Student: The binder covers a mostly helical surface, mixing acidic and hydrophobic side chains, on D-alanine--poly(phosphoribitol) ligase subunit 2 from Photorhabdus.

The target sequence is: MELEQQVLSIVNKIARKNVELDDEILKKNLIDSITTVDLILALQEEFDCHISATDAESILETPKSIINYLNSLK

The starting binder, a nanobody numbered sequentially along its chain, is: QVQLQESGGGLVQAGGSLRLSCTTSGFTFDDYSGSWFRQAPGEEREFVGRIGRFGLNTRYADSVKGRFTISRDNAKNTFYLQMNSLKTEDTAVYYCAAYNLLGLVEYWGQGTQVTVSS

Modelled complex:
Amino acid sequence: MELEQQVLSIVNKIARKNVELDDEILKKNLIDSITTVDLILALQEEFDCHISATDAESILETPKSIINYLNSLK
Amino acid sequence: QVQLQESGGGLVQAGGSLRLSCTTSGFTFDDYSGSWFRQAPGEEREFVGRIGRFGLNTRYADSVKGRFTISRDNAKNTFYLQMNSLKTEDTAVYYCAAYNLLGLVEYWGQGTQVTVSS
Repeated sequence: MELEQQVLSIVNKIARKNVELDDEILKKNLIDSITTVDLILALQEEFDCHISATDAESILETPKSIINYLNSLK
Repeated sequence: QVQLQESGGGLVQAGGSLRLSCTTSGFTFDDYSGSWFRQAPGEEREFVGRIGRFGLNTRYADSVKGRFTISRDNAKNTFYLQMNSLKTEDTAVYYCAAYNLLGLVEYWGQGTQVTVSS
């Protein structure tokens, strides 16, 4: 499964919505503060990565920004 | 009422295969990661492998890498352990476990016996 499909699957499940790559998931309130924590924990577990609270807003801006971040760790 | 029930254990010859299932109920399965542990008589329970909540990341003990595969089916609320190329050293009671969002084991199964004969 490609990274894009994996990230979208996680985001859609946690947001309980059909989210597109460029959707602003924080600014448009597609997730709230509780589900934001859930998304961070899921991404860290599934991709063996770390997402600090100070970086979370920029990383989680859109599914595309999440994908870009994960690719930068390679 | 939370239940984790392992099945698929039994007697098998060395070199053989078994598939264990851990059917769960009473909690939101999709919110939990899972793992398998095993315990031989007189030994401490040892980690076998872990699978993430979305099934994208798996991790295994060195003693089983390349031989065992963990999977999950969230539609069936079930964890699986496929065991190939079994050795007599794999003889143990196998337990499934569910980890909560804090990374702590919250629920344990009751265990299923696997016996590998030479």

How do they meet?

Tutor: Mainly through the binder's CDR2 loop. Its F54 and L56 lie against target I10, its backbone hydrogen-bonds to target E45 and E46, and its R50 and R53 form salt bridges with target E45 and D38, respectively. In CDR1, binder D30 pairs with target K13. All structures and binding effects here are computed and would need confirming by experiment.

Student: If we try G52S in the binder, what do you anticipate?

Tutor: A large predicted improvement, making this mutant the running best. Glycine only grazes target E45 and E46, whereas serine rests against E45 and hydrogen-bonds to E46. Nearby, binder L56 trades target I10 for F47, F54 leaves target A42, and N57 loses its backbone bond to E46. The small hydroxyl probably fills a polar gap, outweighing those losses.

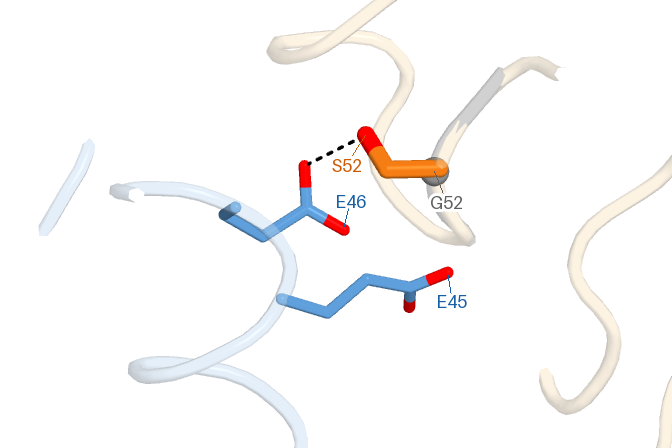
G52S beside target E45 and E46, with the old side chain gray, the new one orange and target residues blue. Dashes in these pictures mark polar contacts in a single prediction; only those that persist from model to model count as bonds in the text.

Student: Where does D30Q with L56M stand relative to the running best?

Tutor: About level in predicted binding, so neither edit is kept. Q30 replaces the salt bridge to target K13 with a hydrogen bond, and M56 touches target I10 instead of F47. These may be even trades, or effects that cancel.

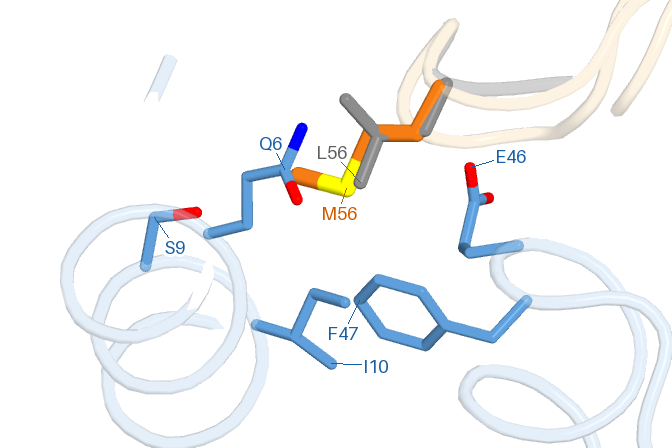
L56M among target Q6, I10, E46 and F47.

Student: Claim: S33D with S52R binds better than the running best. Agree or disagree?

Tutor: Disagree; it is predicted to bind far worse. Binder S33 hydrogen-bonds to target E45, and aspartate puts a like charge there instead. R52 lies against E45 and E46 but lacks serine's hydrogen bond. Repulsion and lost bonds plausibly outweigh the contacts that binder F54 and N57 gain.

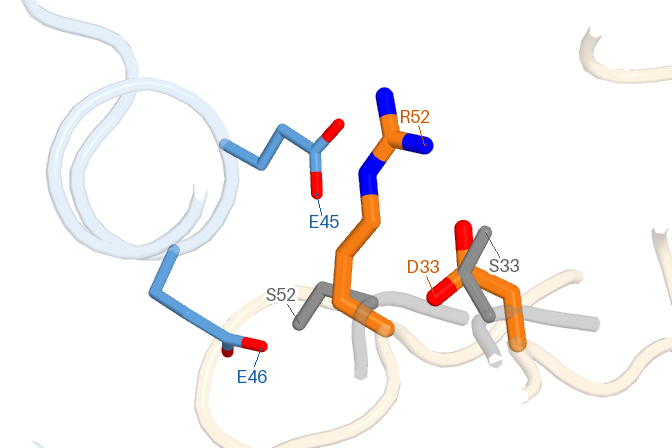
S52R and S33D near target E45 and E46.

Student: Quick check on S52T, R53Y and G55D: gain, loss or wash?

Tutor: A large predicted loss, with no reliable pose to inspect. Tyrosine removes the charge that pairs with target D38, aspartate adds an acid near target E46, and threonine may crowd the space serine fits. Any of these could contribute.

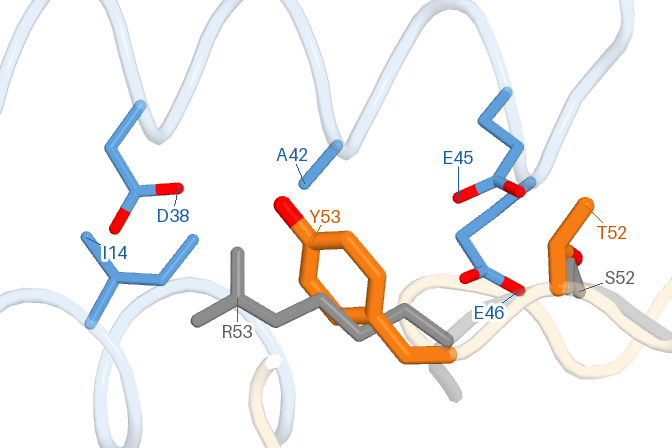
R53Y and S52T laid onto the earlier design's pose, near target D38, E45 and E46.

Student: If we introduce S33Y and G55L, should the binder improve?

Tutor: No, expect a steep decline. Binder G55 hardly reaches the target, while leucine meets its Q6, I10, E46 and F47. But the pose shifts: Y33 touches target E45 without serine's hydrogen bond, and binder D30, S52 and R53 each lose contacts. The added bulk seems to displace a better arrangement.

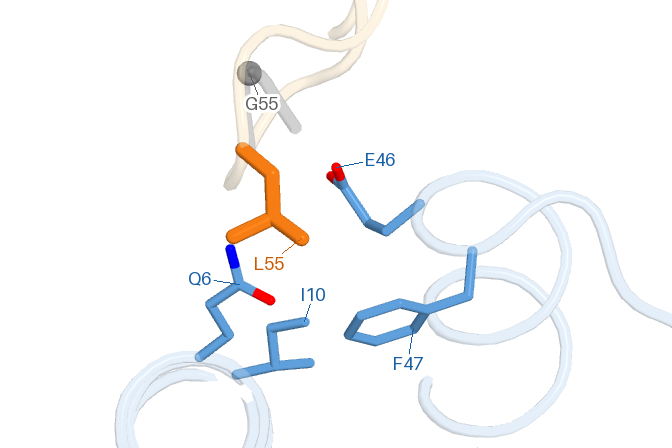
G55L among target Q6, I10, E46 and F47.

Student: Classify S33K, F54L and L101F together: affinity-enhancing, affinity-reducing or neutral?

Tutor: Strongly affinity-reducing, as modelled. Binder F54 spans target I10, K13 and I14, and the smaller leucine misses K13 and I14. K33 loses the hydrogen bond to target E45 and forms no salt bridge, despite its charge. In CDR3, F101 finds no lasting contact, and binder R53 also loses its bridge to target D38.

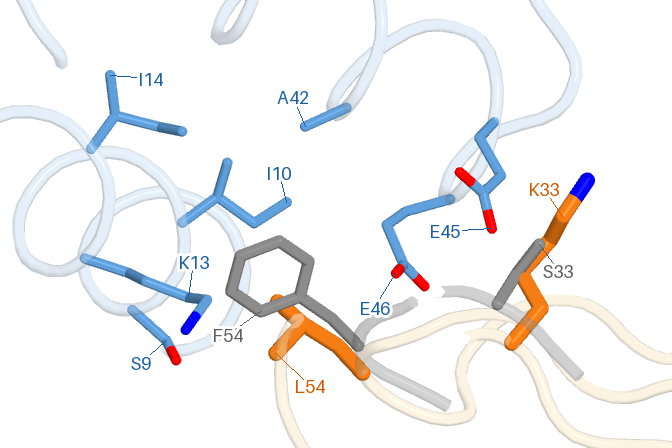
F54L and S33K with target I10, K13, I14 and E45.

Student: What would you anticipate from N57T?

Tutor: A decline in predicted binding. Binder N57 hydrogen-bonds to the backbone of target E45 and leans on E46. Threonine bonds to the E46 backbone instead and gives up that packing. With only one edit, the cost belongs to this position, probably because asparagine's longer reach suits it.

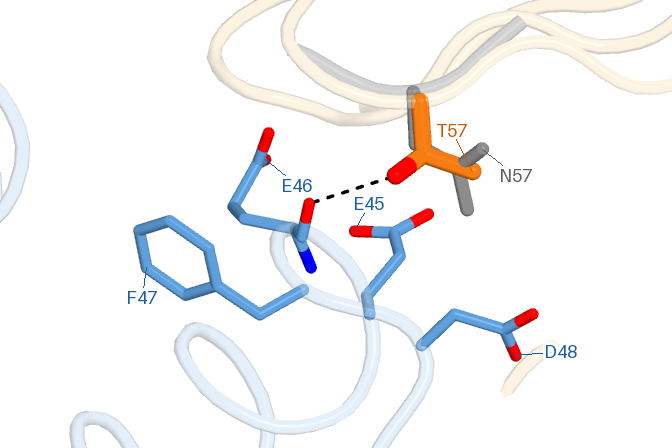
N57T beside target E45, E46 and D48.

Student: Where does D30E with L102R stand against the running best?

Tutor: Ahead in the predictions, so both edits join G52S. E30 keeps the salt bridge to target K13. In CDR3, L102 has no stable partner, whereas arginine reaches target I34, lying against it and hydrogen-bonding to its backbone. Binder R59 also gains a salt bridge with target D48. The wider footprint may explain the gain, though neither edit is tested alone.

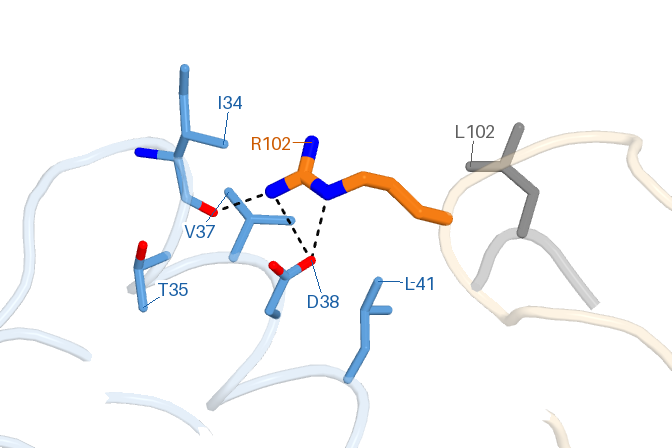
L102R near target I34, V37, D38 and L41.

Student: Claim: the mutant with S33H, S52R and R102H is a better binder. Agree?

Tutor: Disagree; its computed binding is far worse, and its placement is uncertain. The replaced side chains hydrogen-bond to target E45, E46 and the I34 backbone, respectively. Larger residues probably fit poorly where the serines sit.

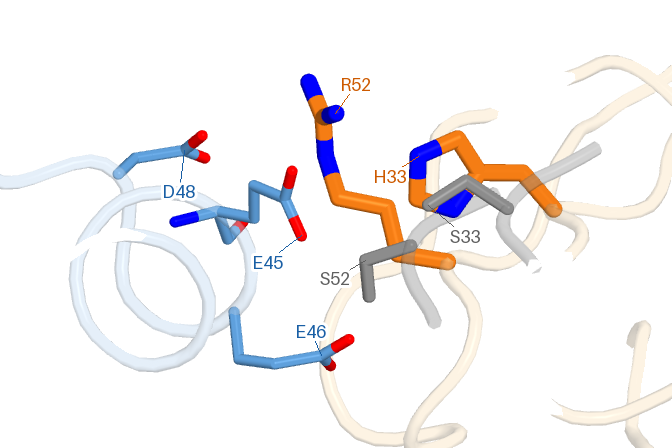
S52R and S33H with target E45, E46 and D48.

Student: E30Q with F54I: gain, loss or wash?

Tutor: A heavy loss is predicted. Q30 gives up the salt bridge and only brushes target K13, while I54 keeps target I10 and E46 but loses K13 and I14. Glutamine at 30 appears in an earlier mutant that comes out level, so suspicion falls more on the missing aromatic ring.

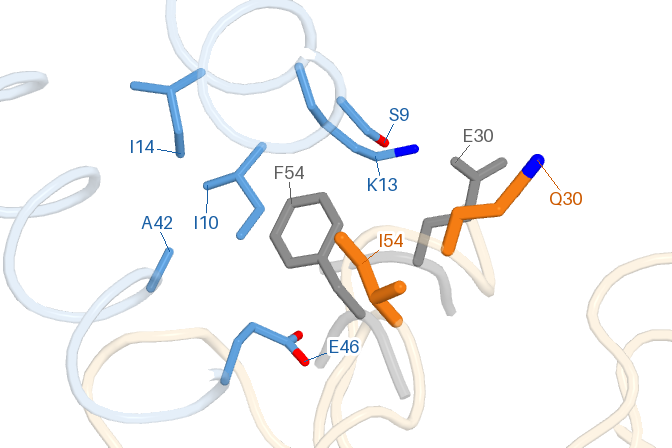
F54I and E30Q near target I10, K13 and I14.

Student: Should we expect improvement from S52K, N57L and L101N?

Tutor: No, expect much weaker binding, with no dependable pose. The CDR2 edits remove side chains that hydrogen-bond to target E46 and the E45 backbone. Binder L101 rests on target L41 and E45 in the running best, and polar asparagine may be a poorer neighbour for L41.

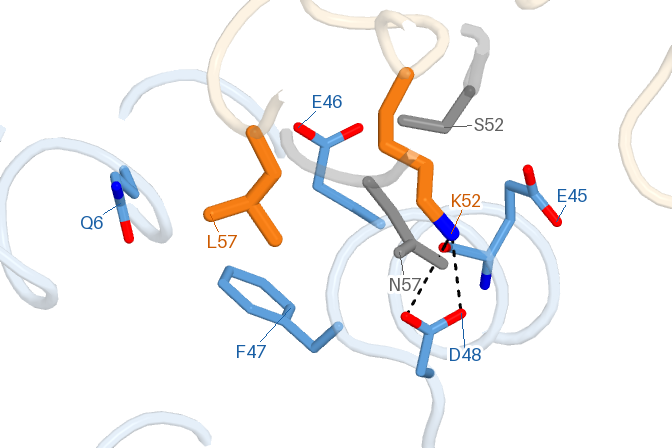
S52K and N57L with target E45, E46 and D48.

Student: How would you classify R53S with F54N?

Tutor: As sharply reducing predicted affinity. The mutant cannot be placed with confidence. In the running best, the backbone at these positions bonds to target E45 and E46, while the F54 ring covers target I10 and I14. Small polar side chains would likely leave that hydrophobic patch bare and might unsettle the loop.

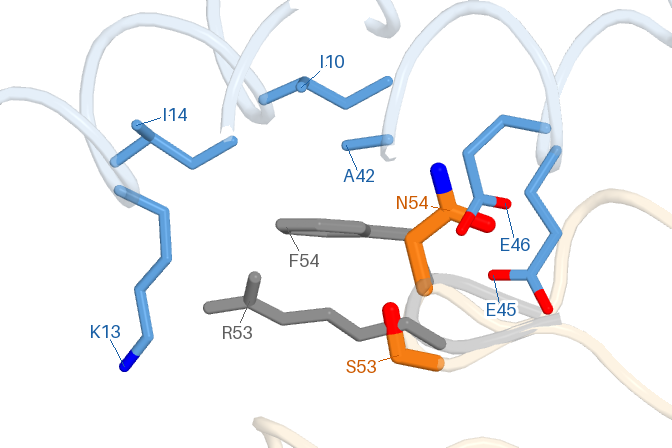
F54N and R53S laid onto the earlier design's pose, near target I10, I14, E45 and E46.

Student: What do you anticipate from L56I, R102L and G103L?

Tutor: A predicted improvement, and this becomes the running best. I56 keeps leucine's contacts with target Q6, E46 and F47. Position 102 returns to leucine, leaving target I34 and now settling against V37, D38 and L41, a partly hydrophobic patch. L103 makes no persistent target contact. It might help position CDR3, but the contacts cannot assign the credit.

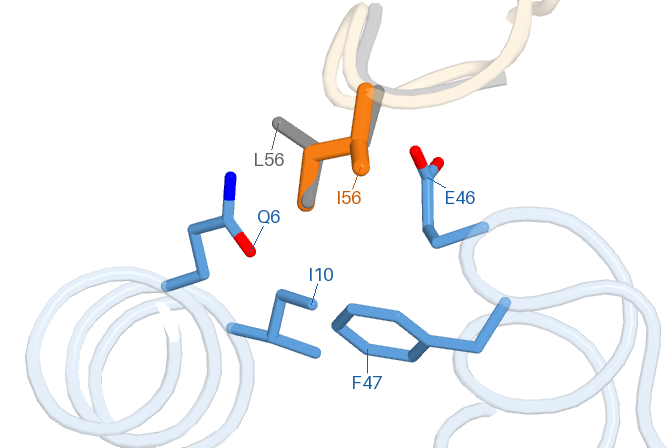
L56I among target Q6, I10, E46 and F47.

Student: Where does the mutant with S52T, I56K and N57H stand?

Tutor: Far behind the running best in predicted binding, and without a trustworthy pose. Lysine brings a charge to where isoleucine meets target F47, and histidine may not reproduce asparagine's bonds to target D48 and the E45 backbone. Threonine keeps a hydroxyl at 52 but adds a methyl that may not fit.

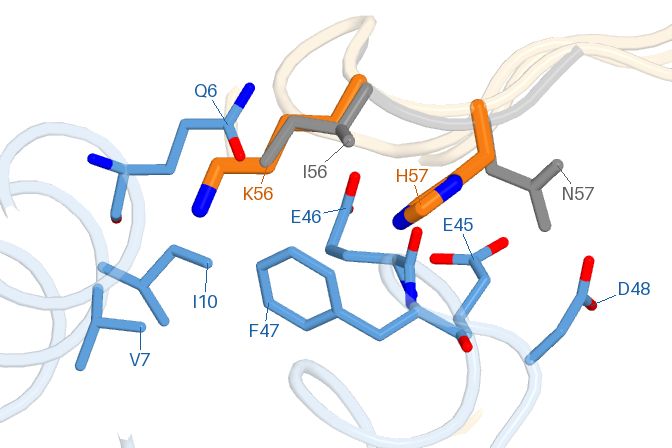
I56K and N57H laid onto the earlier design's pose, near target Q6, E45, F47 and D48.

Student: Claim: S33E, S52R and R53E improve binding. Agree or disagree?

Tutor: Disagree; expect far worse binding. No pose is convincing, but charge offers a likely reason: E33 would face target E45, and E53 would turn the attraction to target D38 into repulsion. The hydroxyl at binder position 52 is also gone.

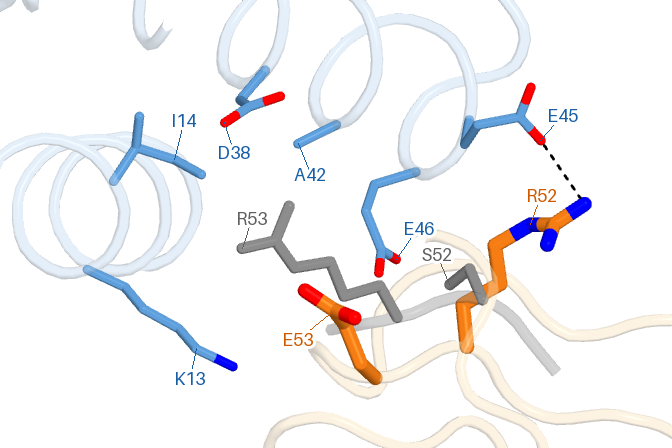
R53E and S52R with target D38, E45 and E46.

Student: Quick check on R53K: gain, loss or wash?

Tutor: A large computed loss. Lysine retains the salt bridge to target D38 and the backbone bonds to E45 and E46, so the contacts don't explain it. Arginine's broad, flat guanidinium group may fit in a way that lysine's amine cannot.

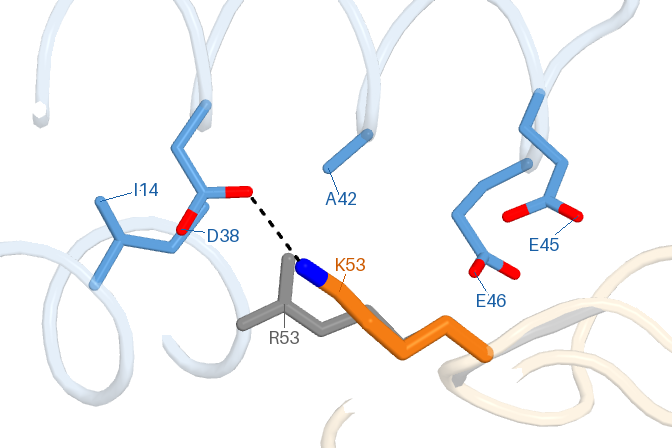
R53K beside target D38, E45 and E46.

Student: If we introduce F54R, G55K and L102Y, should binding improve?

Tutor: No, expect a large decline, with the binder's position unresolved. Arginine replaces the ring covering target I10, I14 and A42, lysine adds bulk at the loop's glycine, and tyrosine alters the side chain facing target V37 and L41. Extra positive charge apparently cannot make up for these changes, even on an acidic target.

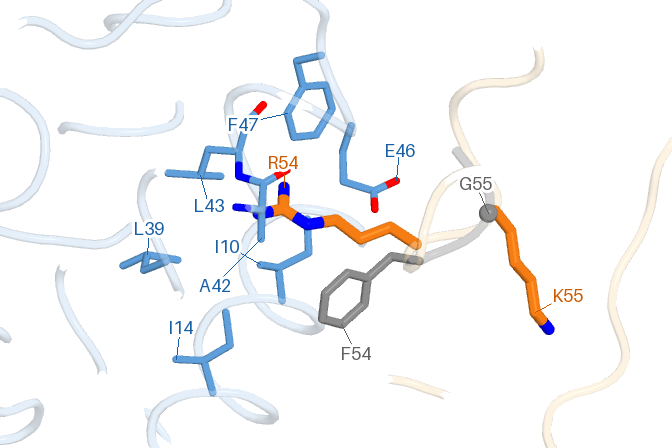
F54R and G55K laid onto the earlier design's pose, near target I10, I14, A42 and E46.

Student: Which design is best overall?

Tutor: The one carrying D30E, G52S, L56I and G103L, with position 102 back at its starting leucine. It is predicted to bind far better than the start, and its interface is modelled with confidence.

Its sequence is: QVQLQESGGGLVQAGGSLRLSCTTSGFTFEDYSGSWFRQAPGEEREFVGRISRFGINTRYADSVKGRFTISRDNAKNTFYLQMNSLKTEDTAVYYCAAYNLLLLVEYWGQGTQVTVSS

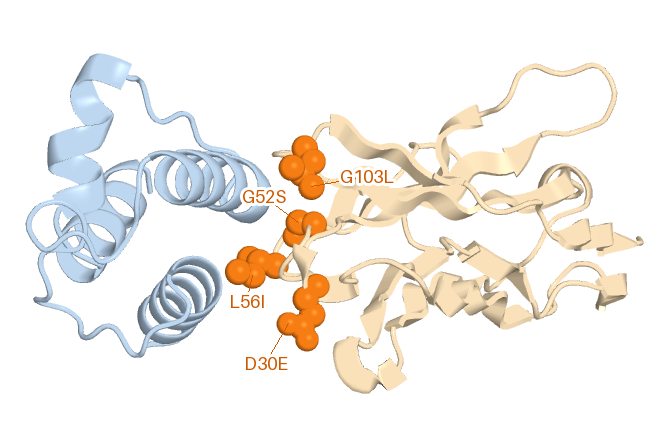
The whole final complex, with the target pale blue, the binder pale orange and side chains that differ from the start as orange spheres.

Student: What does this target want from a binder?

Tutor: The predictions favor a close polar fit around target E45 and E46, supplied by binder serines at 33 and 52, asparagine at 57 and the CDR2 backbone. They favor arginine specifically at 53, facing target D38, and phenylalanine at 54, across target I10, K13 and I14. Single edits support the choices at 52, 53 and 57; the rest are inferred from combinations.

Around that core, they favor an acid at 30 for target K13, an aliphatic side chain at 56, and leucines at 101 and 102 against the helix bearing target L41. They argue against bulk at 33, 52 or 55, acids facing the target's acids, and losing the ring at 54.